Engineer: The target is a virulence factor domain-containing protein from Alphaproteobacteria, possibly just one domain of it: MSDMTIIYWRDIPAQVRVGRGRRAARAVLPERFEQAIDRVAMRIGATDGDAYMAEWRDETVSCEGAPQQAADEKAAALDAAYDKERLKALIDNDGREPAAKG

The starting minibinder is: DALYDLLQYLLKQMRLFKKTIKKAKDPKTRRERKADLAISRNHRRRIARKYERGEEVSPKEVQLLGFLVRRIKLRMAQIEEALANQ

Computed backbone of the complex, before any changes:
């Protein structure tokens, strides 16, 4: 049994890690996730890198099975859950889940 | 070594950015972009020192470096676009 860490920037997923240290299994997300984070960071005026770094958050859960397979499966699940439309909504709402307007 | 390559690429982009900022005609734009450059320099310097000392550089710090590269490229393109439209 290992720890799975899902790394978010505000409400946008960025990476999945299973295990610890240099031997941890890692799965990256499709490029659109990084692009979404970039767009938000540029719009909010992240002219202070400390402000950028302050938005990271980790969510840790237990996982079983082969670490790399678990990481890959979670990354695929995040890929499906955060489609282009959902990411656009996050971008339009400063990286946070949108509040209803009007 | 991917981190070393990223640090060197950011440095290259910072040098190009410095030259590009000089082309901008709007003084406010020059001031703001110079501040962007200084931020990039400070973060690159800090992370490069960690790398040189053998300290672990986190994935979050690596993504910050990537963000800084992409921001610089966008800001340079915006300056060039503004010049082309005059």
């Amino acid at each position: 049994m290992s720890d799975m860490t899902i790394i978010y920037w505000r409400d946008i997923p960025a990476q999945v890690r299973v295990g610890r240290g240099r031997r941890a299994a890692r799965a990256v997300l499709p490029e659109r996730f990084e692009q979404a984070i970039d767009r938000v960071a540029m719009r909010i005026g992240a002219t202070d890198g400390d402000a950028y770094m302050a938005e990271w958050r980790d969510e840790t859960v237990s996982c079983e099975g082969a670490p790399q397979q678990a990481a890959d499966e979670k990354a695929a699940a995040l890929d499906a859950a955060y489609d282009k439309e959902r990411l656009k909504a996050l971008i339009d709402n400063d990286g946070r889940e949108p509040a209803a307007k009007g | 070594d991917a981190l070393y390559d990223l640090l060197q690429y950011l440095l290259k982009q910072m040098r190009l950015f410095k030259k590009t900022i000089k082309k901008a005609k709007d003084p406010k734009t020059r001031r703001e972009r110079k501040a962007d450059l200084a931020i990039s320099r400070n973060h690159r310097r800090r992370i490069a020192r960690k790398y040189e000392r053998g300290e672990e550089v986190s994935p979050k710090e690596v993504q910050l470096l990537g963000f800084l590269v992409r921001r610089i490229k966008l800001r340079m393109a915006q300056i060039e676009e503004a010049l082309a439209n005059q």

Analyst: Every structure and every change in binding here is a computational prediction, not a measurement.

Engineer: The first candidate makes R70P and L74F in the binder's third helix. R70 forms salt bridges with the target's E34 and D38, and L74 rests against its M42. What happens?

Analyst: The pair is predicted to weaken binding greatly, and the binder has no reliable placement on the target. Proline removes the positive charge and tends to break a helix, which makes it a likely culprit, though L74F may contribute. The starting design stays as the template.

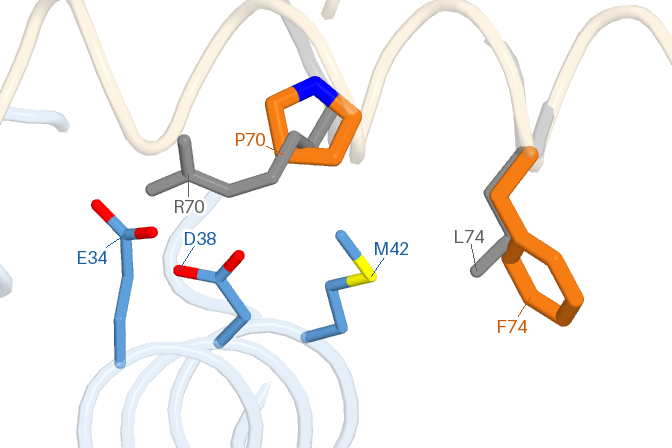
R70P and L74F overlaid on the template's pose near target E34, D38 and M42, with old side chains gray, new ones orange and target residues blue. Here and below, any dashes link polar atoms that lie close in one sampled model; some don't hold up in repeat predictions, and the text doesn't count them.

Engineer: What about F67I alone? Binder F67, also in helix 3, sits against target D38, A41, M42 and Y52.

Analyst: That is predicted to weaken binding sharply, leaving the new contacts uncertain. Isoleucine is still hydrophobic, but its shorter, branched side chain probably cannot cover the surface that the flat ring spans.

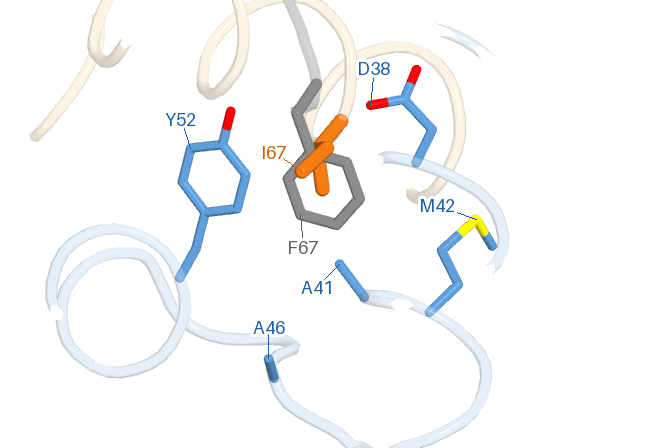
F67I beside target D38, A41, M42 and Y52.

Engineer: Next are L64F and R70E. In helix 3, L64 touches target Y52 and M53, while R70 pairs with target E34 and D38.

Analyst: Predicted binding is far weaker, and no dependable arrangement emerges. Glutamate would put a negative charge opposite two acidic side chains, plausibly turning attraction into repulsion. The effect of L64F cannot be separated out.

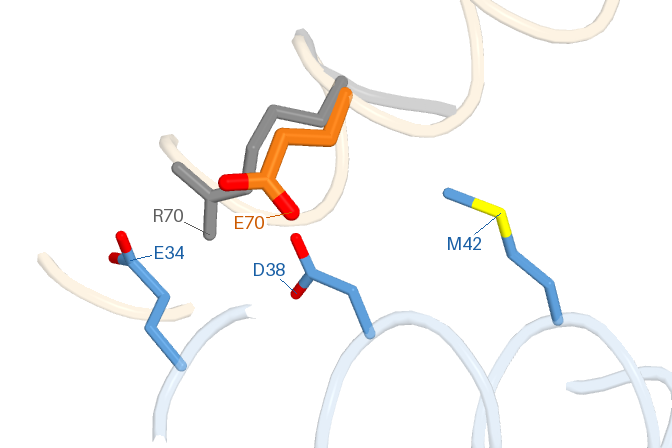
R70E overlaid on the template's pose, near target E34, D38 and M42.

Engineer: Suppose L64F comes with R70L, so that an uncharged residue replaces the arginine facing those target acids?

Analyst: This too is predicted to weaken binding greatly, with the placement unresolved. Leucine brings no repulsion, so losing the salt bridges may be enough. Both candidates contain L64F, however, and its bulkier ring could also be responsible.

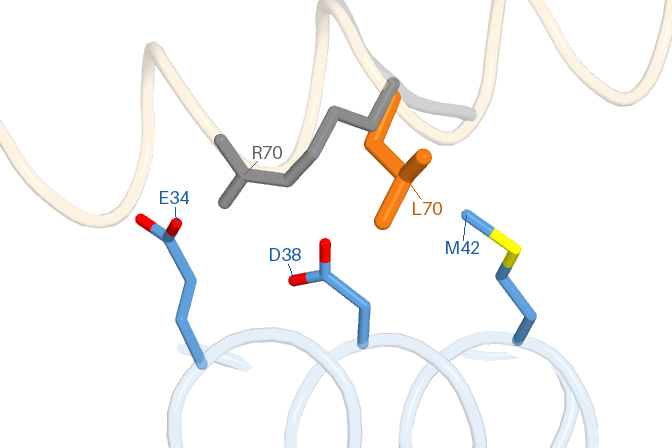
R70L overlaid on the template's pose, near target E34, D38 and M42.

Engineer: How about I39L with K60I? I39, in the binder's second helix, touches target D48. K60, in helix 3, lies against target W56 and forms a salt bridge with D58.

Analyst: Together they are predicted to weaken binding, and their contacts cannot be assigned with confidence. Isoleucine cannot replace lysine's charge pairing, which seems a likelier cause than the conservative substitution at 39.

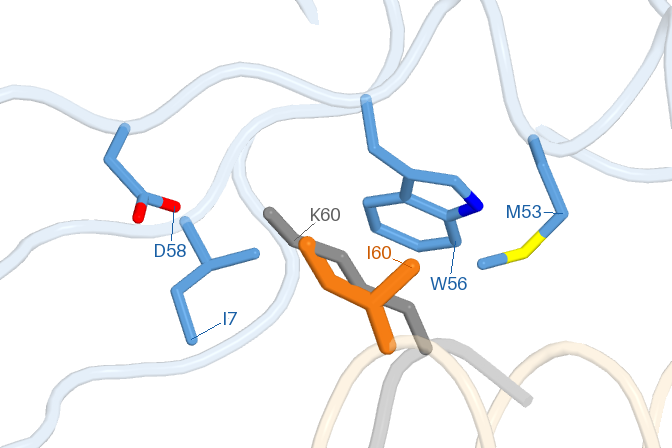
K60I beside target I7, M53, W56 and D58.

Engineer: And I39L with F67D? That changes the neighbor of target D48 again, along with the ring lying against target D38, A41, M42 and Y52.

Analyst: A large weakening of binding is predicted, without a trustworthy bound structure. Aspartate would bring a small, charged group to a mostly hydrophobic patch, near the like-charged target D38. That probably outweighs anything I39L does.

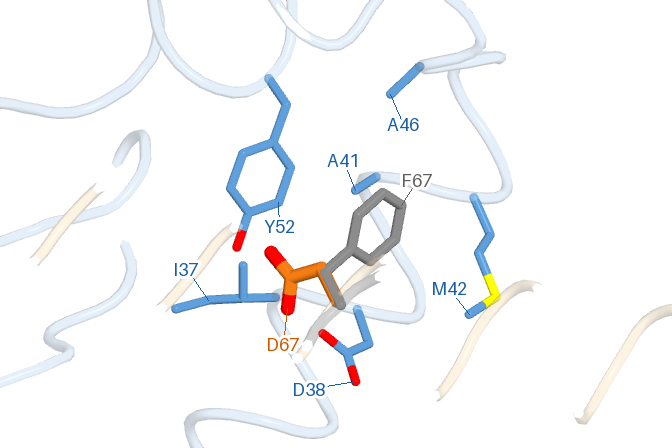
F67D overlaid on the template's pose, among target D38, A41, M42 and Y52.

Engineer: K60W and F67W put tryptophan in place of both that ring and the lysine contacting target W56 and D58. What follows?

Analyst: They are predicted to weaken binding severely, and where the binder sits becomes unclear. Position 60 can no longer form its salt bridge, and the larger ring may fit poorly at 67. Either could account for the loss.

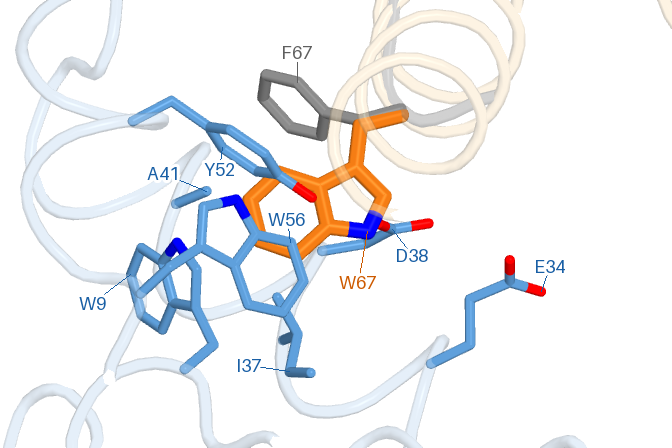
F67W overlaid on the template's pose, near target I37, D38, A41, Y52 and W56.

Engineer: Take D36K with K60D. Binder D36, in helix 2, has no consistent target contact, whereas K60 pairs with target D58.

Analyst: Binding is predicted to weaken greatly, with no reliable contacts to inspect. An aspartate at 60 would probably repel target D58, and a lysine added on another helix is unlikely to stand in for the one removed.

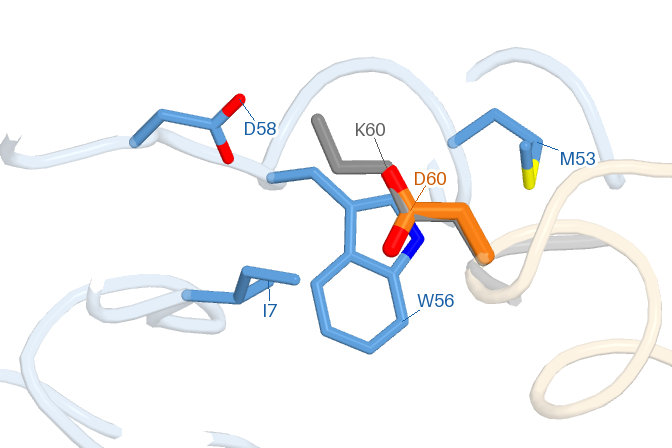
K60D overlaid on the template's pose, near target I7, M53, W56 and D58.

Engineer: What does R70H do alone, at the position bridging target E34 and D38?

Analyst: It is predicted to weaken binding sharply, and the placement is again uncertain. This time the effect belongs to position 70. Histidine is shorter than arginine and mostly uncharged at neutral pH, suggesting that these acids favor a long, positive side chain.

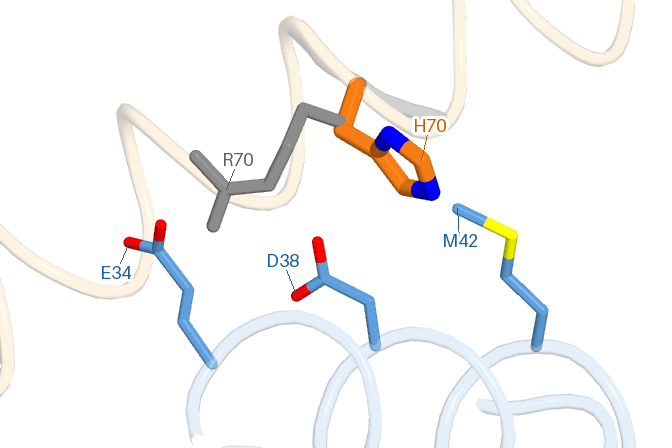
R70H overlaid on the template's pose, near target E34, D38 and M42.

Engineer: What about Q63Y? Binder Q63, in helix 3, touches target W56.

Analyst: That is predicted to strengthen binding greatly. The tyrosine keeps the contact with target W56, reaches A14 and E34, and hydrogen bonds to the backbone of A14. Its ring probably fills space that glutamine leaves open while holding the hydroxyl near a backbone partner. This candidate becomes the template.

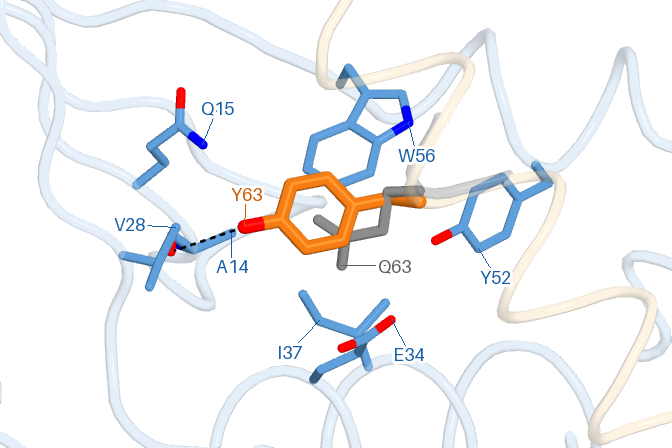
Q63Y among target A14, E34, W56 and their neighbors.

Engineer: On that template come E56R and R71A. Binder E56, in a loop, only grazes target R26. R71, in helix 3, contacts target M42 and T47 and hydrogen bonds to the T47 backbone.

Analyst: The combination is predicted to weaken binding substantially. R56 meets target R22, and A71 retains M42 but loses T47. Elsewhere, binder H43 gains a hydrogen bond to target D50, while binder R70 loses its packing against E34. Alanine's inability to reach the target's loop may be the main cost, although placing R56 beside another arginine could also hurt.

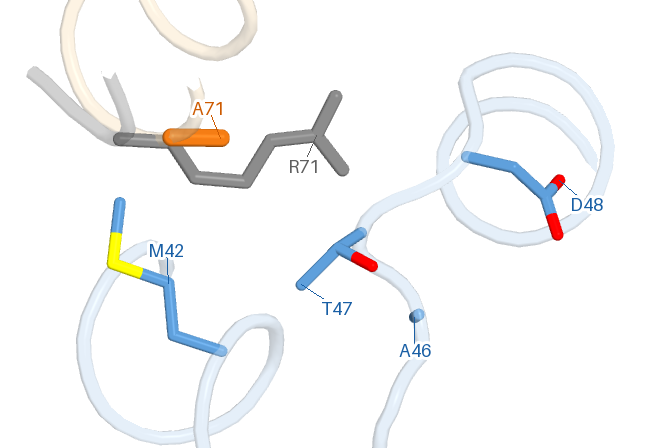
R71A beside target M42, A46, T47 and D48.

Engineer: How does F67L fare, replacing the ring against target D38, A41, M42 and Y52?

Analyst: It is predicted to weaken binding greatly, and even with Y63 present the binder cannot be placed reliably. Leucine and isoleucine each fall short as single substitutions, so this patch appears to need phenylalanine's shape as well as its hydrophobicity.

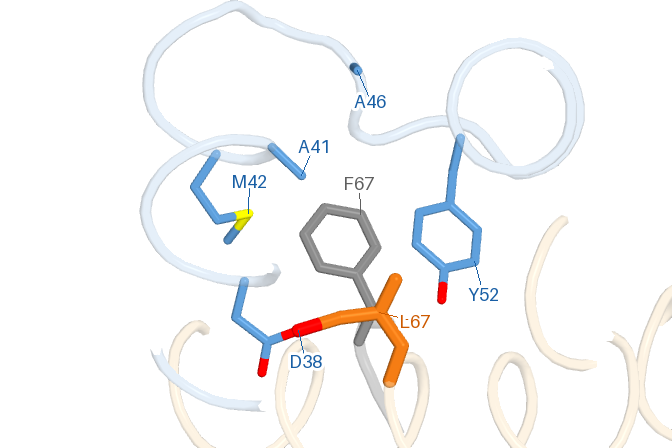
F67L beside target D38, A41, M42 and Y52.

Engineer: Next are D36E and I39E in helix 2. D36 lacks a steady partner, and I39 touches target D48.

Analyst: Weaker binding is predicted. E36 just brushes target T47. E39 keeps the D48 contact and hydrogen bonds to the backbone of target G49, but brings its negative charge close to D48. Binder R70 also loses its packing against target E34. These costs may exceed the value of the new bond, though neither substitution is isolated.

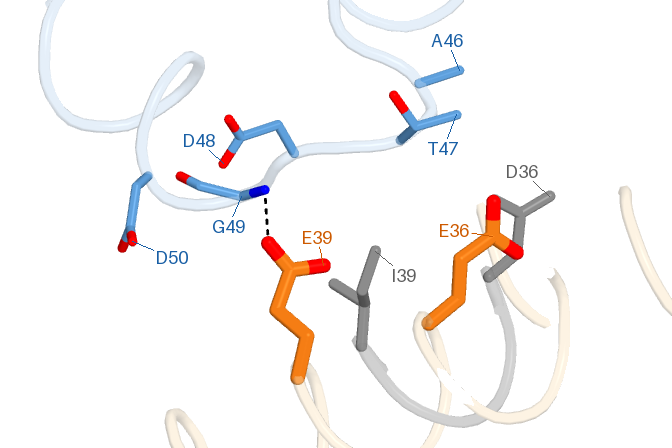
I39E and D36E near target T47, D48, G49 and D50.

Engineer: And K60H with L74V? In this template, K60 touches target I7, M53 and W56 and pairs with D58, while L74 meets target M42.

Analyst: They are predicted to weaken binding by a wide margin. H60 keeps M53 and W56 but loses I7 and the salt bridge, and V74 still touches M42. The losses at 60 offer the clearest explanation, but the smaller valine may also cover M42 less well.

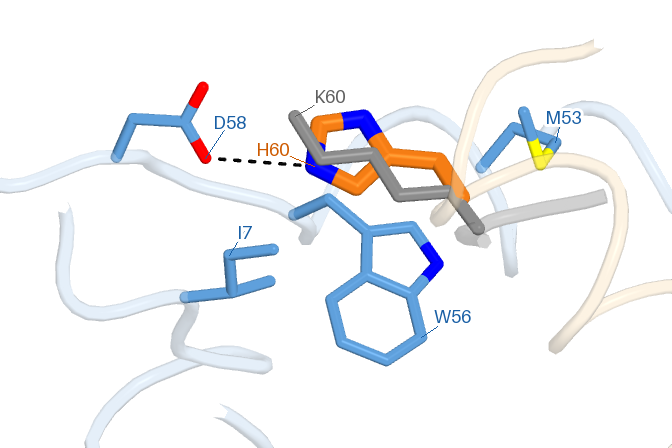
K60H beside target I7, M53, W56 and D58.

Engineer: Take N42K with R75Y. Binder N42, in helix 2, has no regular target contact, and R75, in helix 3, hardly reaches target T47.

Analyst: This pair is predicted to strengthen binding. K42 forms a salt bridge with target D50, and Y75 lies against target M42. A new charge pair and added hydrophobic contact could both help, so neither gets sole credit. Both are carried into the template.

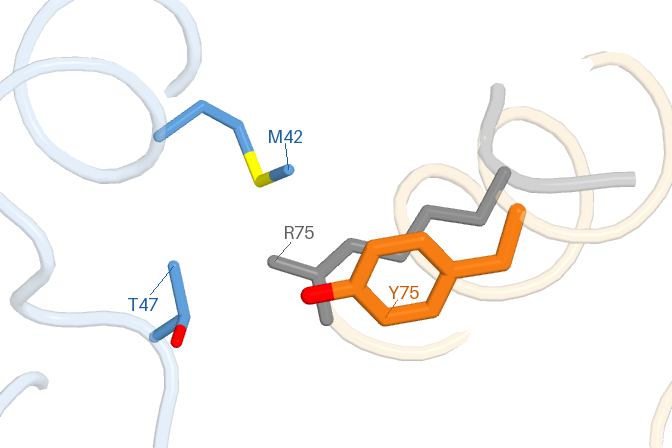
R75Y beside target M42 and T47.

Engineer: What about K60H with L64H? K60 now contacts target I7 and W56 and pairs with D58, and L64 sits against target Y52 and M53.

Analyst: Binding is predicted to weaken. H60 touches target I7, M53 and W56, with a hydrogen bond to D58 replacing the salt bridge. H64 keeps leucine's neighbors, and binder Y63 gains target I37. However, binder K42 and E56 lose their salt bridges to target D50 and R26, and binder P59 loses contact with target Q15. The binder may shift enough to disturb charge pairs well away from the substitutions.

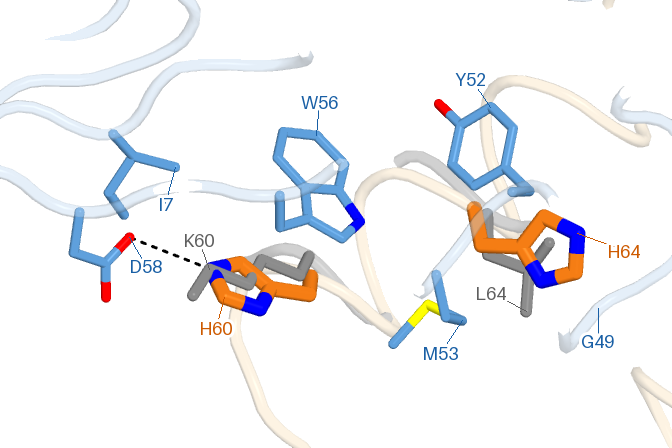
K60H and L64H near target I7, Y52, M53, W56 and D58.

Engineer: How about L64T and R71W? L64 contacts target Y52 and M53, while R71 touches target M42 and T47 and bonds to the latter's backbone.

Analyst: The prediction is much weaker binding, with no dependable geometry. Threonine offers less hydrophobic surface and suits a helix less well, while rigid tryptophan probably cannot reproduce arginine's reach to the backbone. Their shares of the loss are unknown.

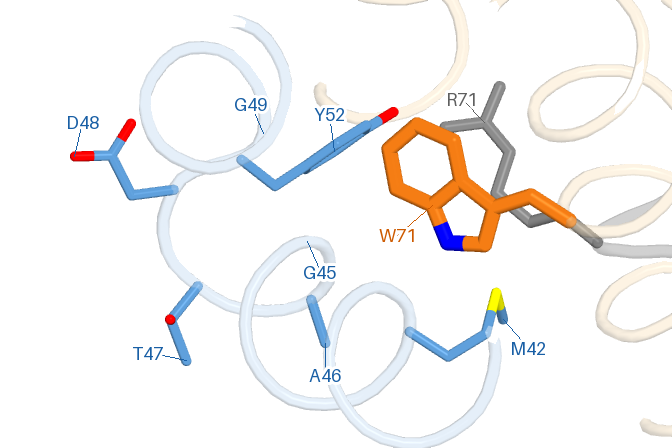
R71W near target M42, A46, T47 and Y52.

Engineer: Next are I39D and E61L. Binder I39 touches target D48, and E61, in helix 3, makes only a glancing contact with target M53.

Analyst: These are predicted to strengthen binding, and both join the template. L61 settles against M53. D39 touches D48, despite their like charges, and hydrogen bonds to the backbone of target G49, while binder H43 gains contact with target D50. Glutamate at 39 makes the same contacts in a candidate predicted to bind more weakly, so those contacts alone do not explain the gain. Leucine against methionine is a plausible source, but it is not tested alone.

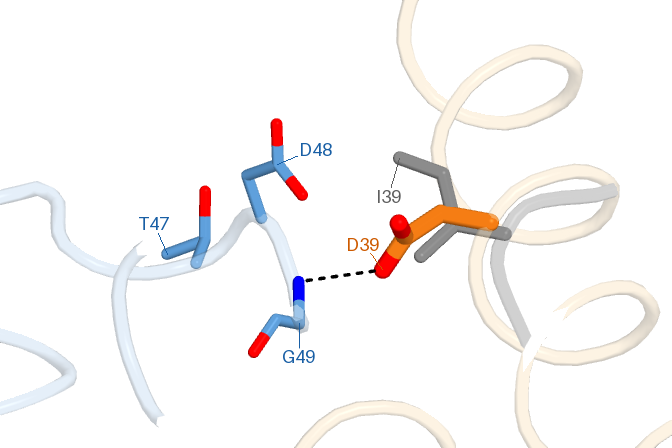
I39D beside target T47, D48 and G49.

Engineer: What does E56A do? In this template, the binder's loop glutamate touches target G21 and forms a salt bridge with R26.

Analyst: Predicted binding is essentially unchanged, so the template keeps E56. Alanine gives up those contacts and only skims target R22. The salt bridge may be worth little because a charged loop residue can interact with water about as favorably.

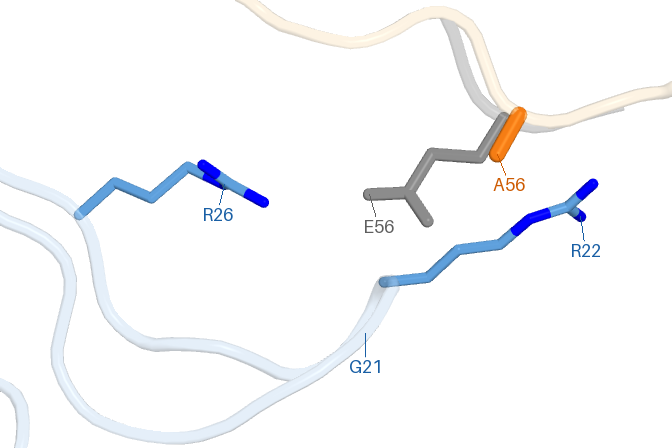
E56A near target G21, R22 and R26.

Engineer: Which design comes out best overall?

Analyst: The template carrying I39D, N42K, E61L, Q63Y and R75Y. Its interface is modelled with confidence, and it is predicted to bind far more strongly than the start.

Its sequence is: DALYDLLQYLLKQMRLFKKTIKKAKDPKTRRERKADLADSRKHRRRIARKYERGEEVSPKLVYLLGFLVRRIKLYMAQIEEALANQ

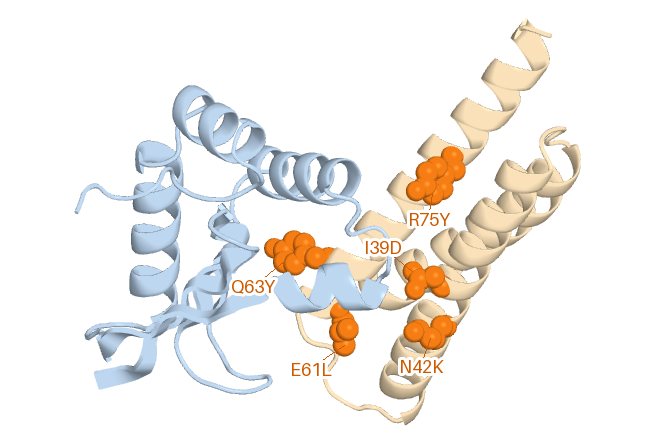
The whole final complex, with the target pale blue, the binder pale orange and side chains that differ from the start as orange spheres.

Engineer: So what does this target want from a binder?

Analyst: The predictions favor an interface carried mainly by the binder's third helix. Single substitutions give the clearest support for tyrosine at 63, reaching target W56 and the A14 backbone, phenylalanine at 67, covering target A41, M42 and Y52, and arginine at 70, pairing with target E34 and D38.

Paired substitutions give less direct support for lysine at 60 opposite target D58, arginine at 71 by the target's T47 backbone, and leucine at 64 against target Y52 and M53. The favored combinations also put leucine at 61 against target M53, tyrosine at 75 against target M42 and, in helix 2, lysine at 42 opposite target D50. Aspartate at 39 is accommodated, with its own value unclear, and position 56 tolerates alanine.

The predictions argue against replacing the ring at 67, even with another hydrophobic side chain, and against removing or reversing the positive charges at 60, 70 and 71. Proline within that helix and polar residues at 64 are probably also best avoided.